Design review of a calmodulin minibinder

The target was calmodulin from Alexandrium.

Target sequence: MSVDILTSEQKEEFRRVFNLFDKDGDGTIVTSNLGQVMRCLGLNPTDAELKQYIAESDENCDGILEFESEFLPLMARKCRDIDDEDDLIQAFVPFDREGNGSIQIAEFRHLMTTLGDELDEDEVDKMIEAVGCDNEGRIDYREFIRLCLSNCDVYH

Starting binder sequence: MSRLKRRAERRVEAFRRRLERMDDSDDPKVRRIRRRNLRRLERFQRRIDEIDDDEDGEFRLIHIMLGIKLSPFLIRLLLN

Backbone model:
Amino acid sequence: MSVDILTSEQKEEFRRVFNLFDKDGDGTIVTSNLGQVMRCLGLNPTDAELKQYIAESDENCDGILEFESEFLPLMARKCRDIDDEDDLIQAFVPFDREGNGSIQIAEFRHLMTTLGDELDEDEVDKMIEAVGCDNEGRIDYREFIRLCLSNCDVYH
Amino acid sequence: MSRLKRRAERRVEAFRRRLERMDDSDDPKVRRIRRRNLRRLERFQRRIDEIDDDEDGEFRLIHIMLGIKLSPFLIRLLLN
């Protein structure tokens, strides 16, 4: 996996936003600004995720990120996750009859137990408990997908 | 279509590597969850291999990718 999955248009957008934080114009940013850069690009990392990204990307441990060698590979990994989010959203779209980003619990159970995988009802119940539903018994499937794509890894 | 299929296969392999790294030496619950999910991955791979190159195939691949992507989340929920 490399930065080759990024289109030229994506690289240009990343460069534009990166340059807003590159005060010296030398192709680097301080690692403390990574969160702001990612939020400008439409991401919402947690503090724990940011610490992990910095540890993975700051090869020299010098508190700066270089655009080509450190920031772009990080973004290529995260854009893979973003692309996966859009793909996974398409799994729910046929069931979202109102087009509002949510589906009924019954449709969610159907999707989990028959179409995507053969999860049992207890496994599906645990997922519903984790994501929650609204007052009308509907699940926000974008939020569910974001929970599934979290980089929080409790085993190594 | 072949791009989406390759992405699904990479996800299967990545998740297999995570499962093989799970330490299950002394905890039977962890061993059962690991084994269940290894069988789940084999089923995902077979379904990917059987998919035809048509619009229904893309729909099926998306749902398989959903199953692959939710599995680490489910494992975390089951172990907590």

None of these binders was made or assayed; all structures and binding effects are predictions.

Step 1. H63W and P72Q changed the binder's third helix. His63 had rested against target Ala91, Leu111 and Leu115, hydrogen bonding to the Ala91 backbone; Pro72 had no lasting contact. The variant was predicted to bind more weakly than the starting design, which remained the current lead. It could not be placed reliably on the target. Tryptophan may have been too bulky for this site, though neither replacement was tested alone.

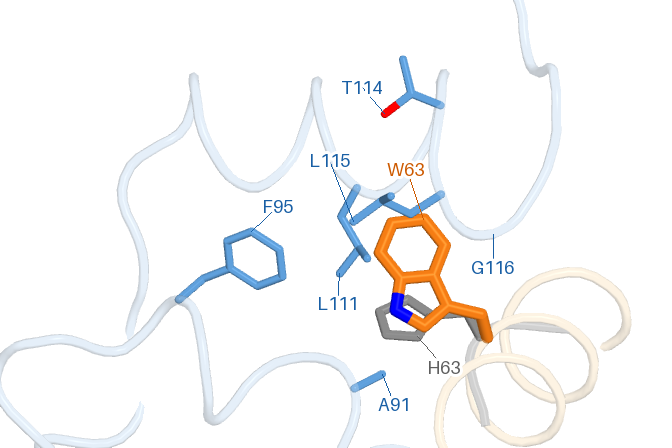
H63W overlaid on the starting pose near target Ala91, Leu111 and Leu115, with the old side chain gray, the new one orange and target residues blue. These views use one predicted model apiece and draw its polar contacts as dashes; the description keeps to bonds found in a majority of the models.

Step 2. D54S altered a binder loop residue with no stable target contact, and R76F replaced a third-helix arginine lying against target Val154. Predicted affinity seemed about the same as the current lead's, and neither was kept. Ser54 made no steady contact either, Phe76 met target Asn151 and Tyr155, and binder Arg7 lost its salt bridge to target Asp84. Position 76 apparently did not need a charge.

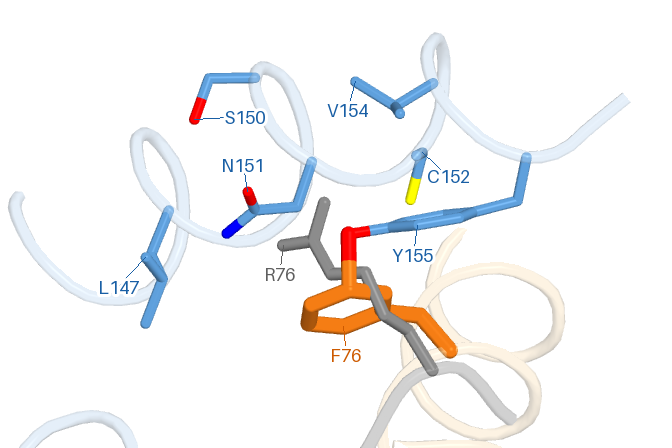
R76F beside target Asn151, Val154 and Tyr155.

Step 3. F44T replaced a second-helix residue resting on target Asp117, and L74V a third-helix residue touching target Glu123. In the model, the pair left the binder no better or worse at binding, so the current lead stood. Thr44 hydrogen bonded to Asp117, while Val74 touched Glu123 and target Met127. Both positions seemed to tolerate smaller side chains.

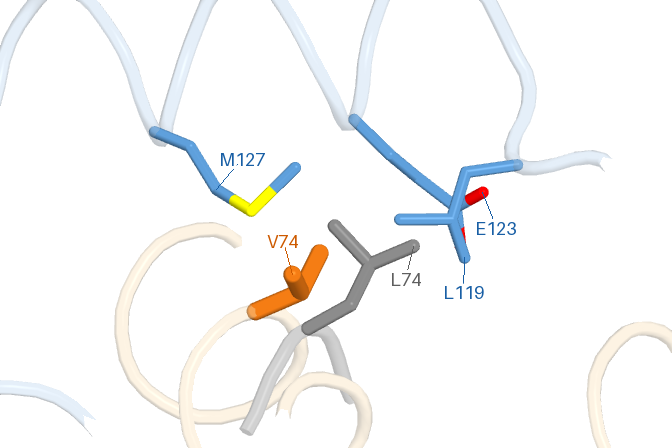
L74V with target Leu119, Glu123 and Met127.

Step 4. R18K replaced a first-helix arginine that formed a salt bridge with target Asp153, and L74Y replaced the leucine against target Glu123. The model expected binding to fall, and both were dropped. No dependable bound structure emerged. Since lysine preserved the charge, crowding by tyrosine was the more plausible cause, but this pair could not establish it.

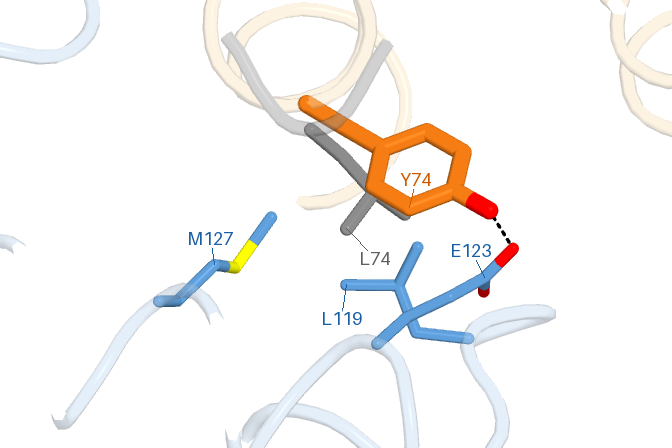
L74Y with target Leu119, Glu123 and Met127.

Step 5. R7Y and R47L replaced arginines in the binder's first and second helices. Arg7 had touched target Asp83 and formed salt bridges with Asp84 and Asp87; Arg47 had hydrogen bonded to the target backbone at Leu115 and Gly116. Computed binding was judged equivalent to the current lead's, and neither was retained. Tyr7 lay against target Ile5 and Arg80, hydrogen bonding to the Arg80 backbone and to Asp84, while Leu47 rested on Gly116. These new contacts may have offset the lost ones.

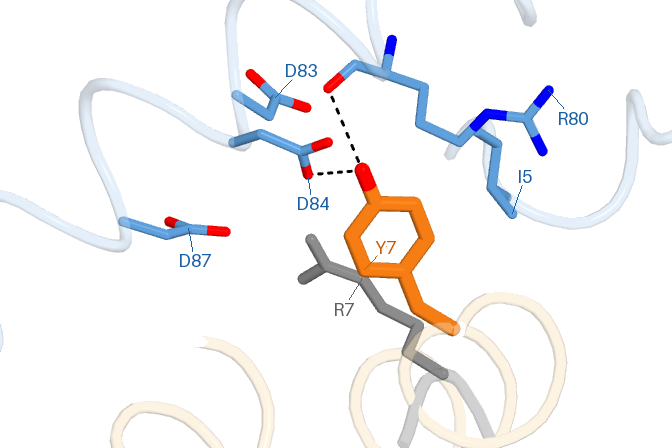
R7Y among target Ile5, Arg80, Asp83, Asp84 and Asp87.

Step 6. R43I replaced a second-helix arginine paired with target Asp117 and Glu118. L70T replaced a third-helix leucine nestled among target Met112, Met127, Phe144 and Cys148. The modelled complex showed essentially unchanged binding, and the current lead stayed. Ile43 leaned on Glu118, and Thr70 reached only Phe144 and Cys148. Binder Arg36 gained a hydrogen bond to the Glu118 backbone and binder Phe59 a contact with target Pro94, perhaps compensating for the losses.

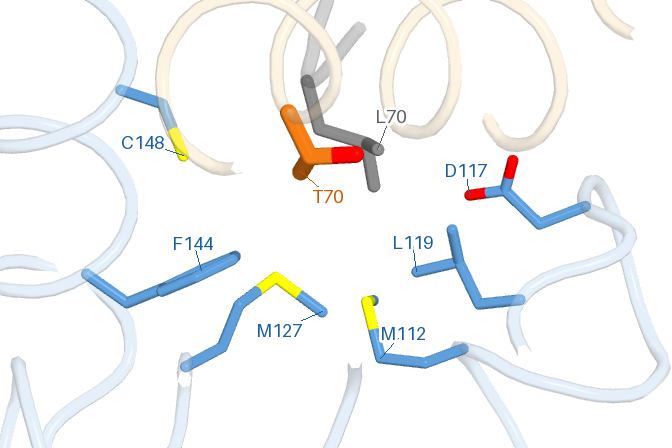
L70T facing target Met112, Met127, Phe144 and Cys148.

Step 7. M65H and F73I both lay in the binder's third helix. Met65 had only grazed target Asp84, Asp87 and Leu88, whereas Phe73 had pressed against target Met127, Phe144, Leu147 and Cys148. Binding was expected to be weaker than the current lead's, and the pair was discarded. The variant's position on the target was uncertain. Isoleucine may have underfilled the ring's hydrophobic pocket, although histidine could also have contributed.

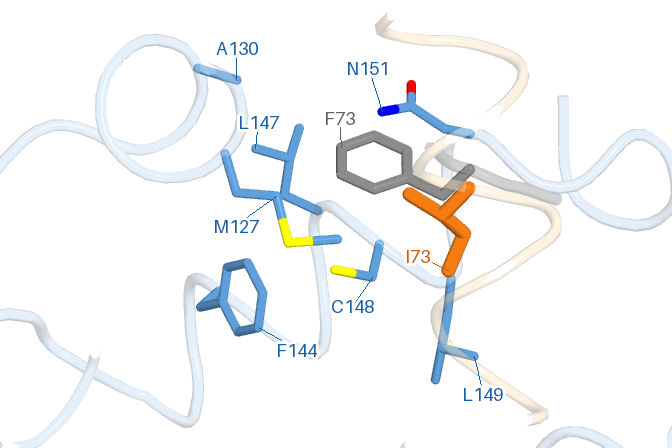
F73I facing target Met127, Phe144, Leu147 and Cys148.

Step 8. R43V replaced the arginine bridging target Asp117 and Glu118, while L74Y again replaced the leucine on target Glu123. Modelled affinity seemed lower than the current lead's, and neither was adopted. No reliable binding arrangement was found. Tyr74 had now given this result with two different partners, while position 43 had tolerated isoleucine, suggesting that the large ring was the problem.

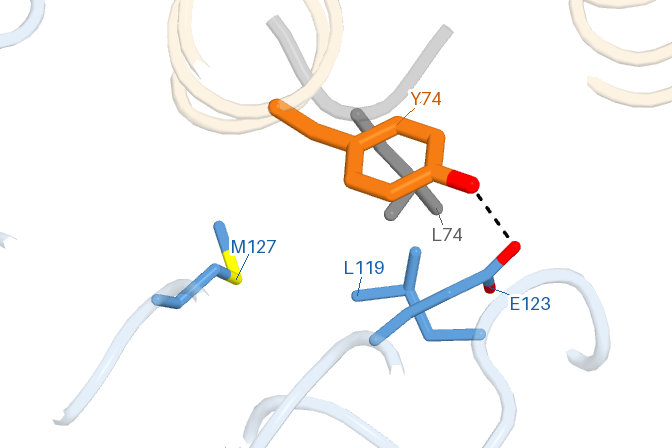
L74Y near target Leu119, Glu123 and Met127.

Step 9. K69L was combined with R76F in the third helix. Binder Lys69 had formed a salt bridge with target Asp84 while lying across Leu88 and Leu149; binder Arg76 had touched target Val154. In the model, the pair left the binder far better at binding, and this variant became the current lead. Leu69 retained both leucine contacts and added target Cys152, while Phe76 merely brushed target Asn151. Because R76F had brought no gain in step 2, K69L was the likelier source, though it was never isolated. Leucine probably suited this hydrophobic patch without the cost of stripping water from a charge.

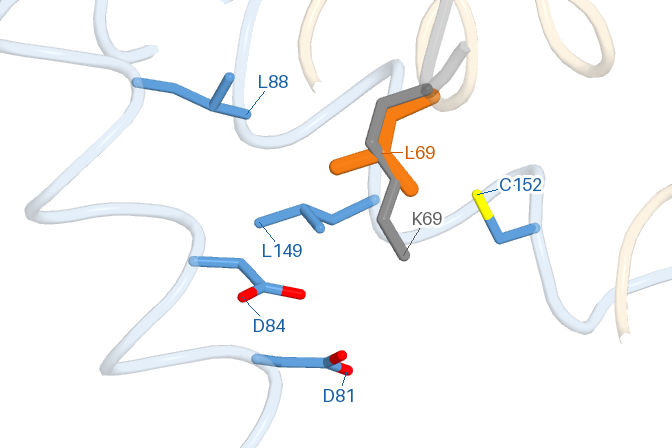
K69L among target Asp84, Leu88, Leu149 and Cys152.

Step 10. L70I and P72Q followed in the same helix. In the current lead, Leu70 had contacted target Met112, Leu119, Met127 and Phe144, and Pro72 had touched target Asn151 and Cys152. The model expected binding to rise, and both were carried forward. Ile70 exchanged Leu119 for target Leu115, while Gln72 lay against Cys152 and hydrogen bonded to its backbone. Isoleucine may have fitted the pocket better, and removing proline may have steadied the helix; their shares could not be separated. Glutamine's acceptance here also cast suspicion on tryptophan in step 1.

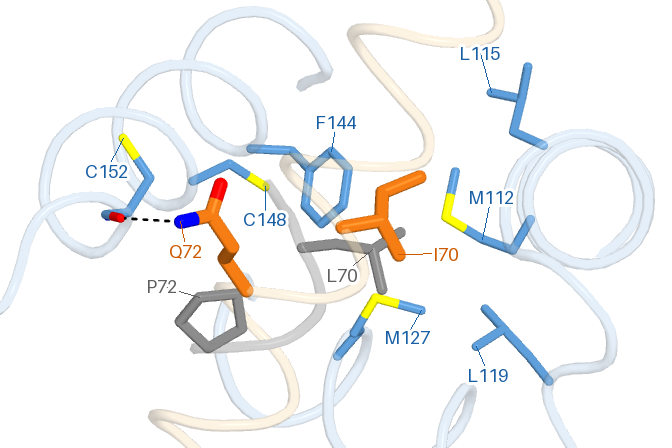
L70I and P72Q with target Met112, Leu115, Met127, Phe144 and Cys152.

Step 11. R18N replaced the first-helix arginine, now hydrogen bonded to the backbone of target Asn151, and L78V shortened a third-helix residue touching target Lys126. Predicted binding was judged equivalent to the current lead's, so neither was kept. Asn18 hydrogen bonded to the target's Cys152 backbone and touched Asp153, while Val78 still reached Lys126. Similar contacts had apparently substituted for the old ones.

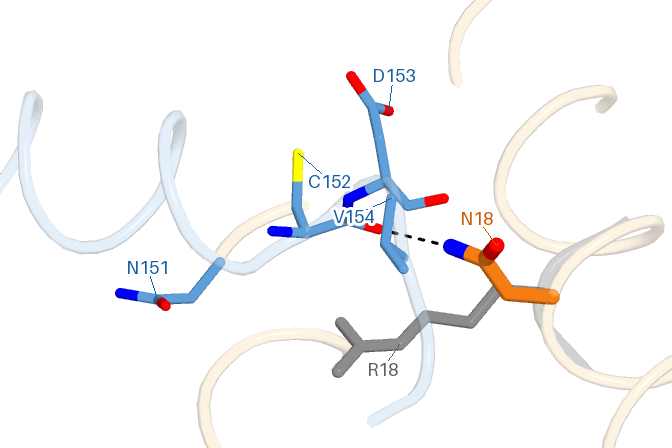
R18N beside target Asn151, Cys152 and Asp153.

Step 12. I70K replaced the isoleucine among target Met112, Leu115, Met127 and Phe144, and F76H replaced the ring on target Asn151. The modelled complex showed impaired binding, and both were rejected. Lys70 hydrogen bonded to the target backbone at Met112, Leu115 and Asp117 and touched Leu119 and Met127, but no longer Phe144. His76 added a hydrogen bond to Asn151. The new bonds probably did not repay burying a charge in a pocket that had accepted neutral threonine, although a cost from histidine remained possible.

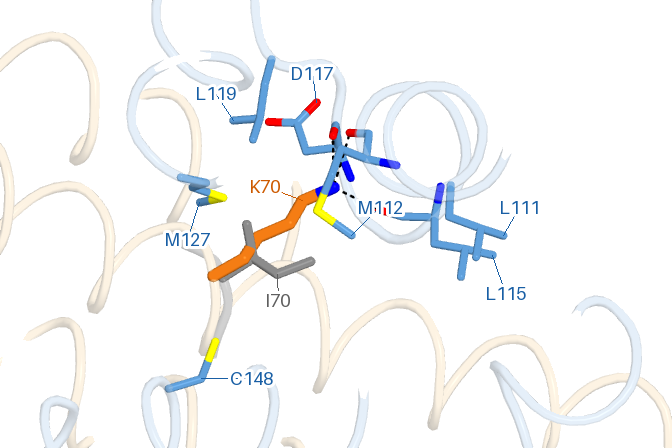
I70K among target Met112, Leu115, Asp117, Leu119 and Met127.

Step 13. R10P and E13L changed the binder's first helix, where Arg10 had touched target Ile5 and Glu13 had no persistent contact. The variant was predicted to bind on par with the current lead and was set aside. Pro10 touched target Arg80, and Leu13 found no steady partner. Proline usually disrupts helices, so its tolerance suggested that this stretch contributed little.

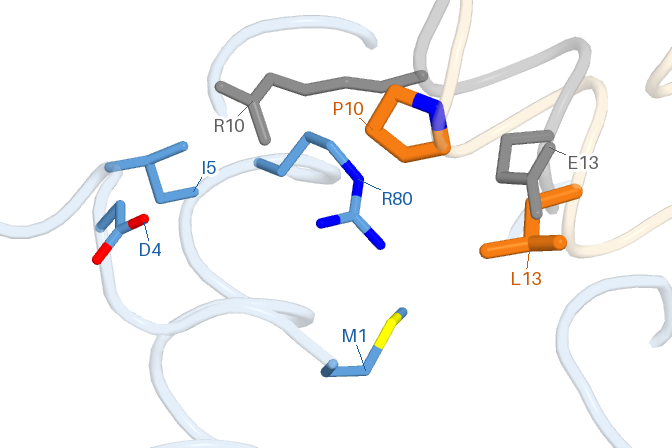
R10P and E13L with target Ile5 and Arg80.

Step 14. R18M replaced the arginine bonded to the backbone of target Asn151, and M65I replaced the third-helix methionine resting on target Asp84. Computed affinity seemed higher, and this variant became the current lead. Met18 only skimmed target Cys152 and Val154, while Ile65 settled against target Leu88. Binder Arg11 moved out of unfavorable proximity to target Arg80 but lost a salt bridge to Asp81. A hydrophobic partner for Ile65 and reduced repulsion could both have helped; neither replacement could be credited alone.

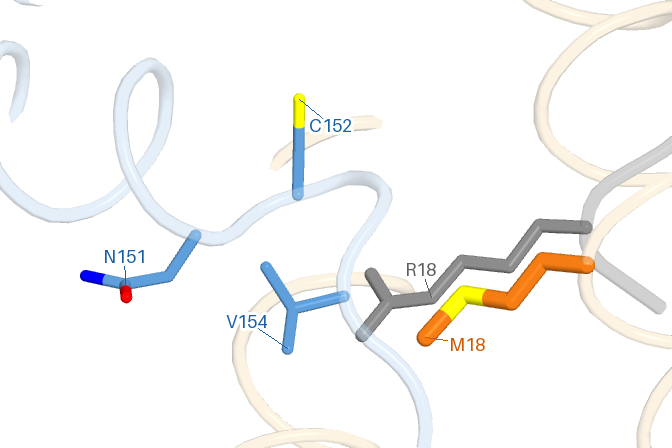
R18M near target Asn151, Cys152 and Val154.

Step 15. M22L replaced a first-helix residue touching target Tyr155. F73A replaced the ring surrounded by target Met127, Ala130, Phe144, Leu147, Cys148 and Asn151. In the model, the binder appeared worse at binding, so the current lead stood. Leu22 had no lasting contact, and Ala73 reached only Cys148. Together with step 7, this suggested that the pocket needed a large side chain, though losing Met22's contact might also have mattered.

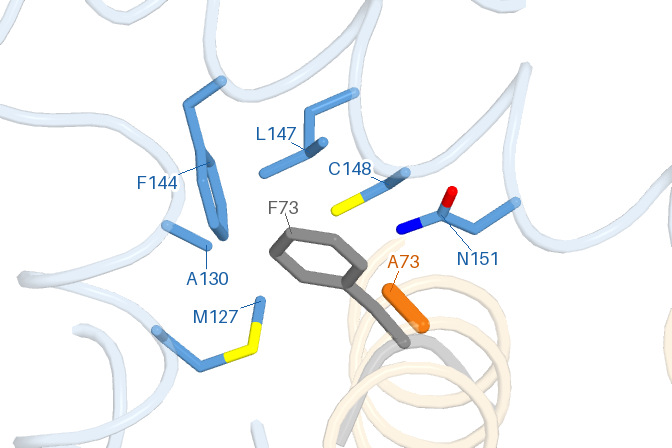
F73A facing target Met127, Ala130, Phe144, Leu147 and Cys148.

Step 16. L69F replaced the leucine against target Leu149 and Cys152. Q72V replaced the glutamine that touched Cys152 and hydrogen bonded to its backbone and to target Asp153. The model expected binding to fall sharply, and both were dropped. Phe69 contacted target Asp84, Leu88, Leu149 and Tyr155, while Val72 touched Cys152 without either hydrogen bond. An oversized ring, the missing bonds or both could have caused the drop.

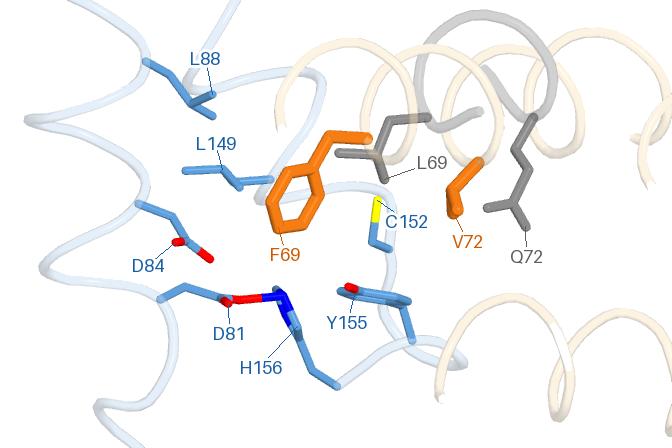
L69F and Q72V with target Asp84, Leu88, Leu149, Cys152 and Tyr155.

Step 17. S25D replaced a binder loop residue just within reach of target Tyr155, and L78F enlarged the residue on target Lys126. Computed binding was judged equivalent to the current lead's, and neither was kept. Asp25 hydrogen bonded to Tyr155, and Phe78 added target Glu123 to its Lys126 contact. Small losses elsewhere, including binder Ile70's contact with target Leu115, may have cancelled these gains.

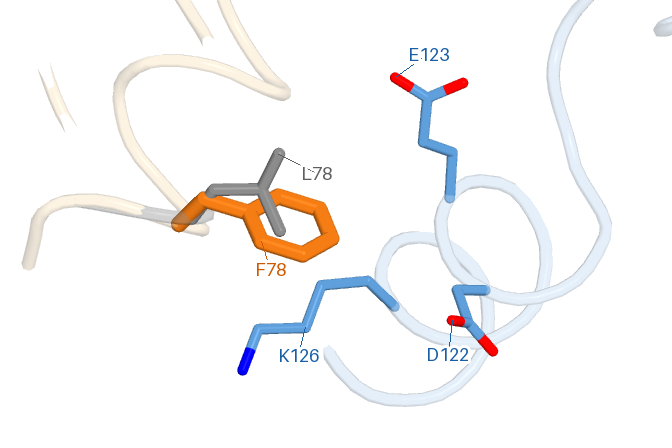
L78F beside target Glu123 and Lys126.

The best design was that of step 14, carrying R18M, M65I, K69L, L70I, P72Q and R76F. It was predicted to bind far better than the starting design, with a confidently modelled interface.

Final binder sequence: MSRLKRRAERRVEAFRRMLERMDDSDDPKVRRIRRRNLRRLERFQRRIDEIDDDEDGEFRLIHIILGILISQFLIFLLLN

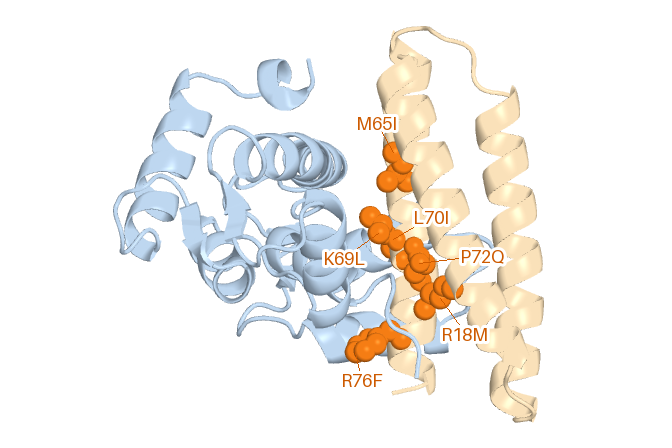
The final complex, with the target pale blue, the binder pale orange and side chains differing from the start as orange spheres.

The predictions favored a hydrophobic face on the binder's third helix. Binder Ile62, Ile65 and Leu66 covered target Leu88, and Leu69 met target Leu149 and Cys152. Binder Ile70 and Phe73 occupied the surface around target Met112, Met127, Phe144 and Leu147, with binder Leu74 and Leu77 alongside. The preferred choices were medium aliphatic residues at 65, 69 and 70, a large ring at 73, a modest side chain at 74, and glutamine at 72 to bond with target Cys152 and Asp153.

Around this core, binder Arg7 paired with target Asp84 and Asp87, and binder Arg36, Arg40 and Arg43 with the acidic stretch from target Asp117 to Glu123. The salt bridges at 7 and 43 appeared dispensable, and binder positions 10, 13, 18, 44, 47, 76 and 78 tolerated changes.

The predictions argued against lysine at 69 or 70, tyrosine at 74 and smaller residues at 73. They also discouraged tryptophan at 63 and the combination of Phe69 with Val72. Because replacements always came in pairs, these preferences remained inferences, but fitting the hydrophobic surface seemed to matter more than adding polar contacts at its edge.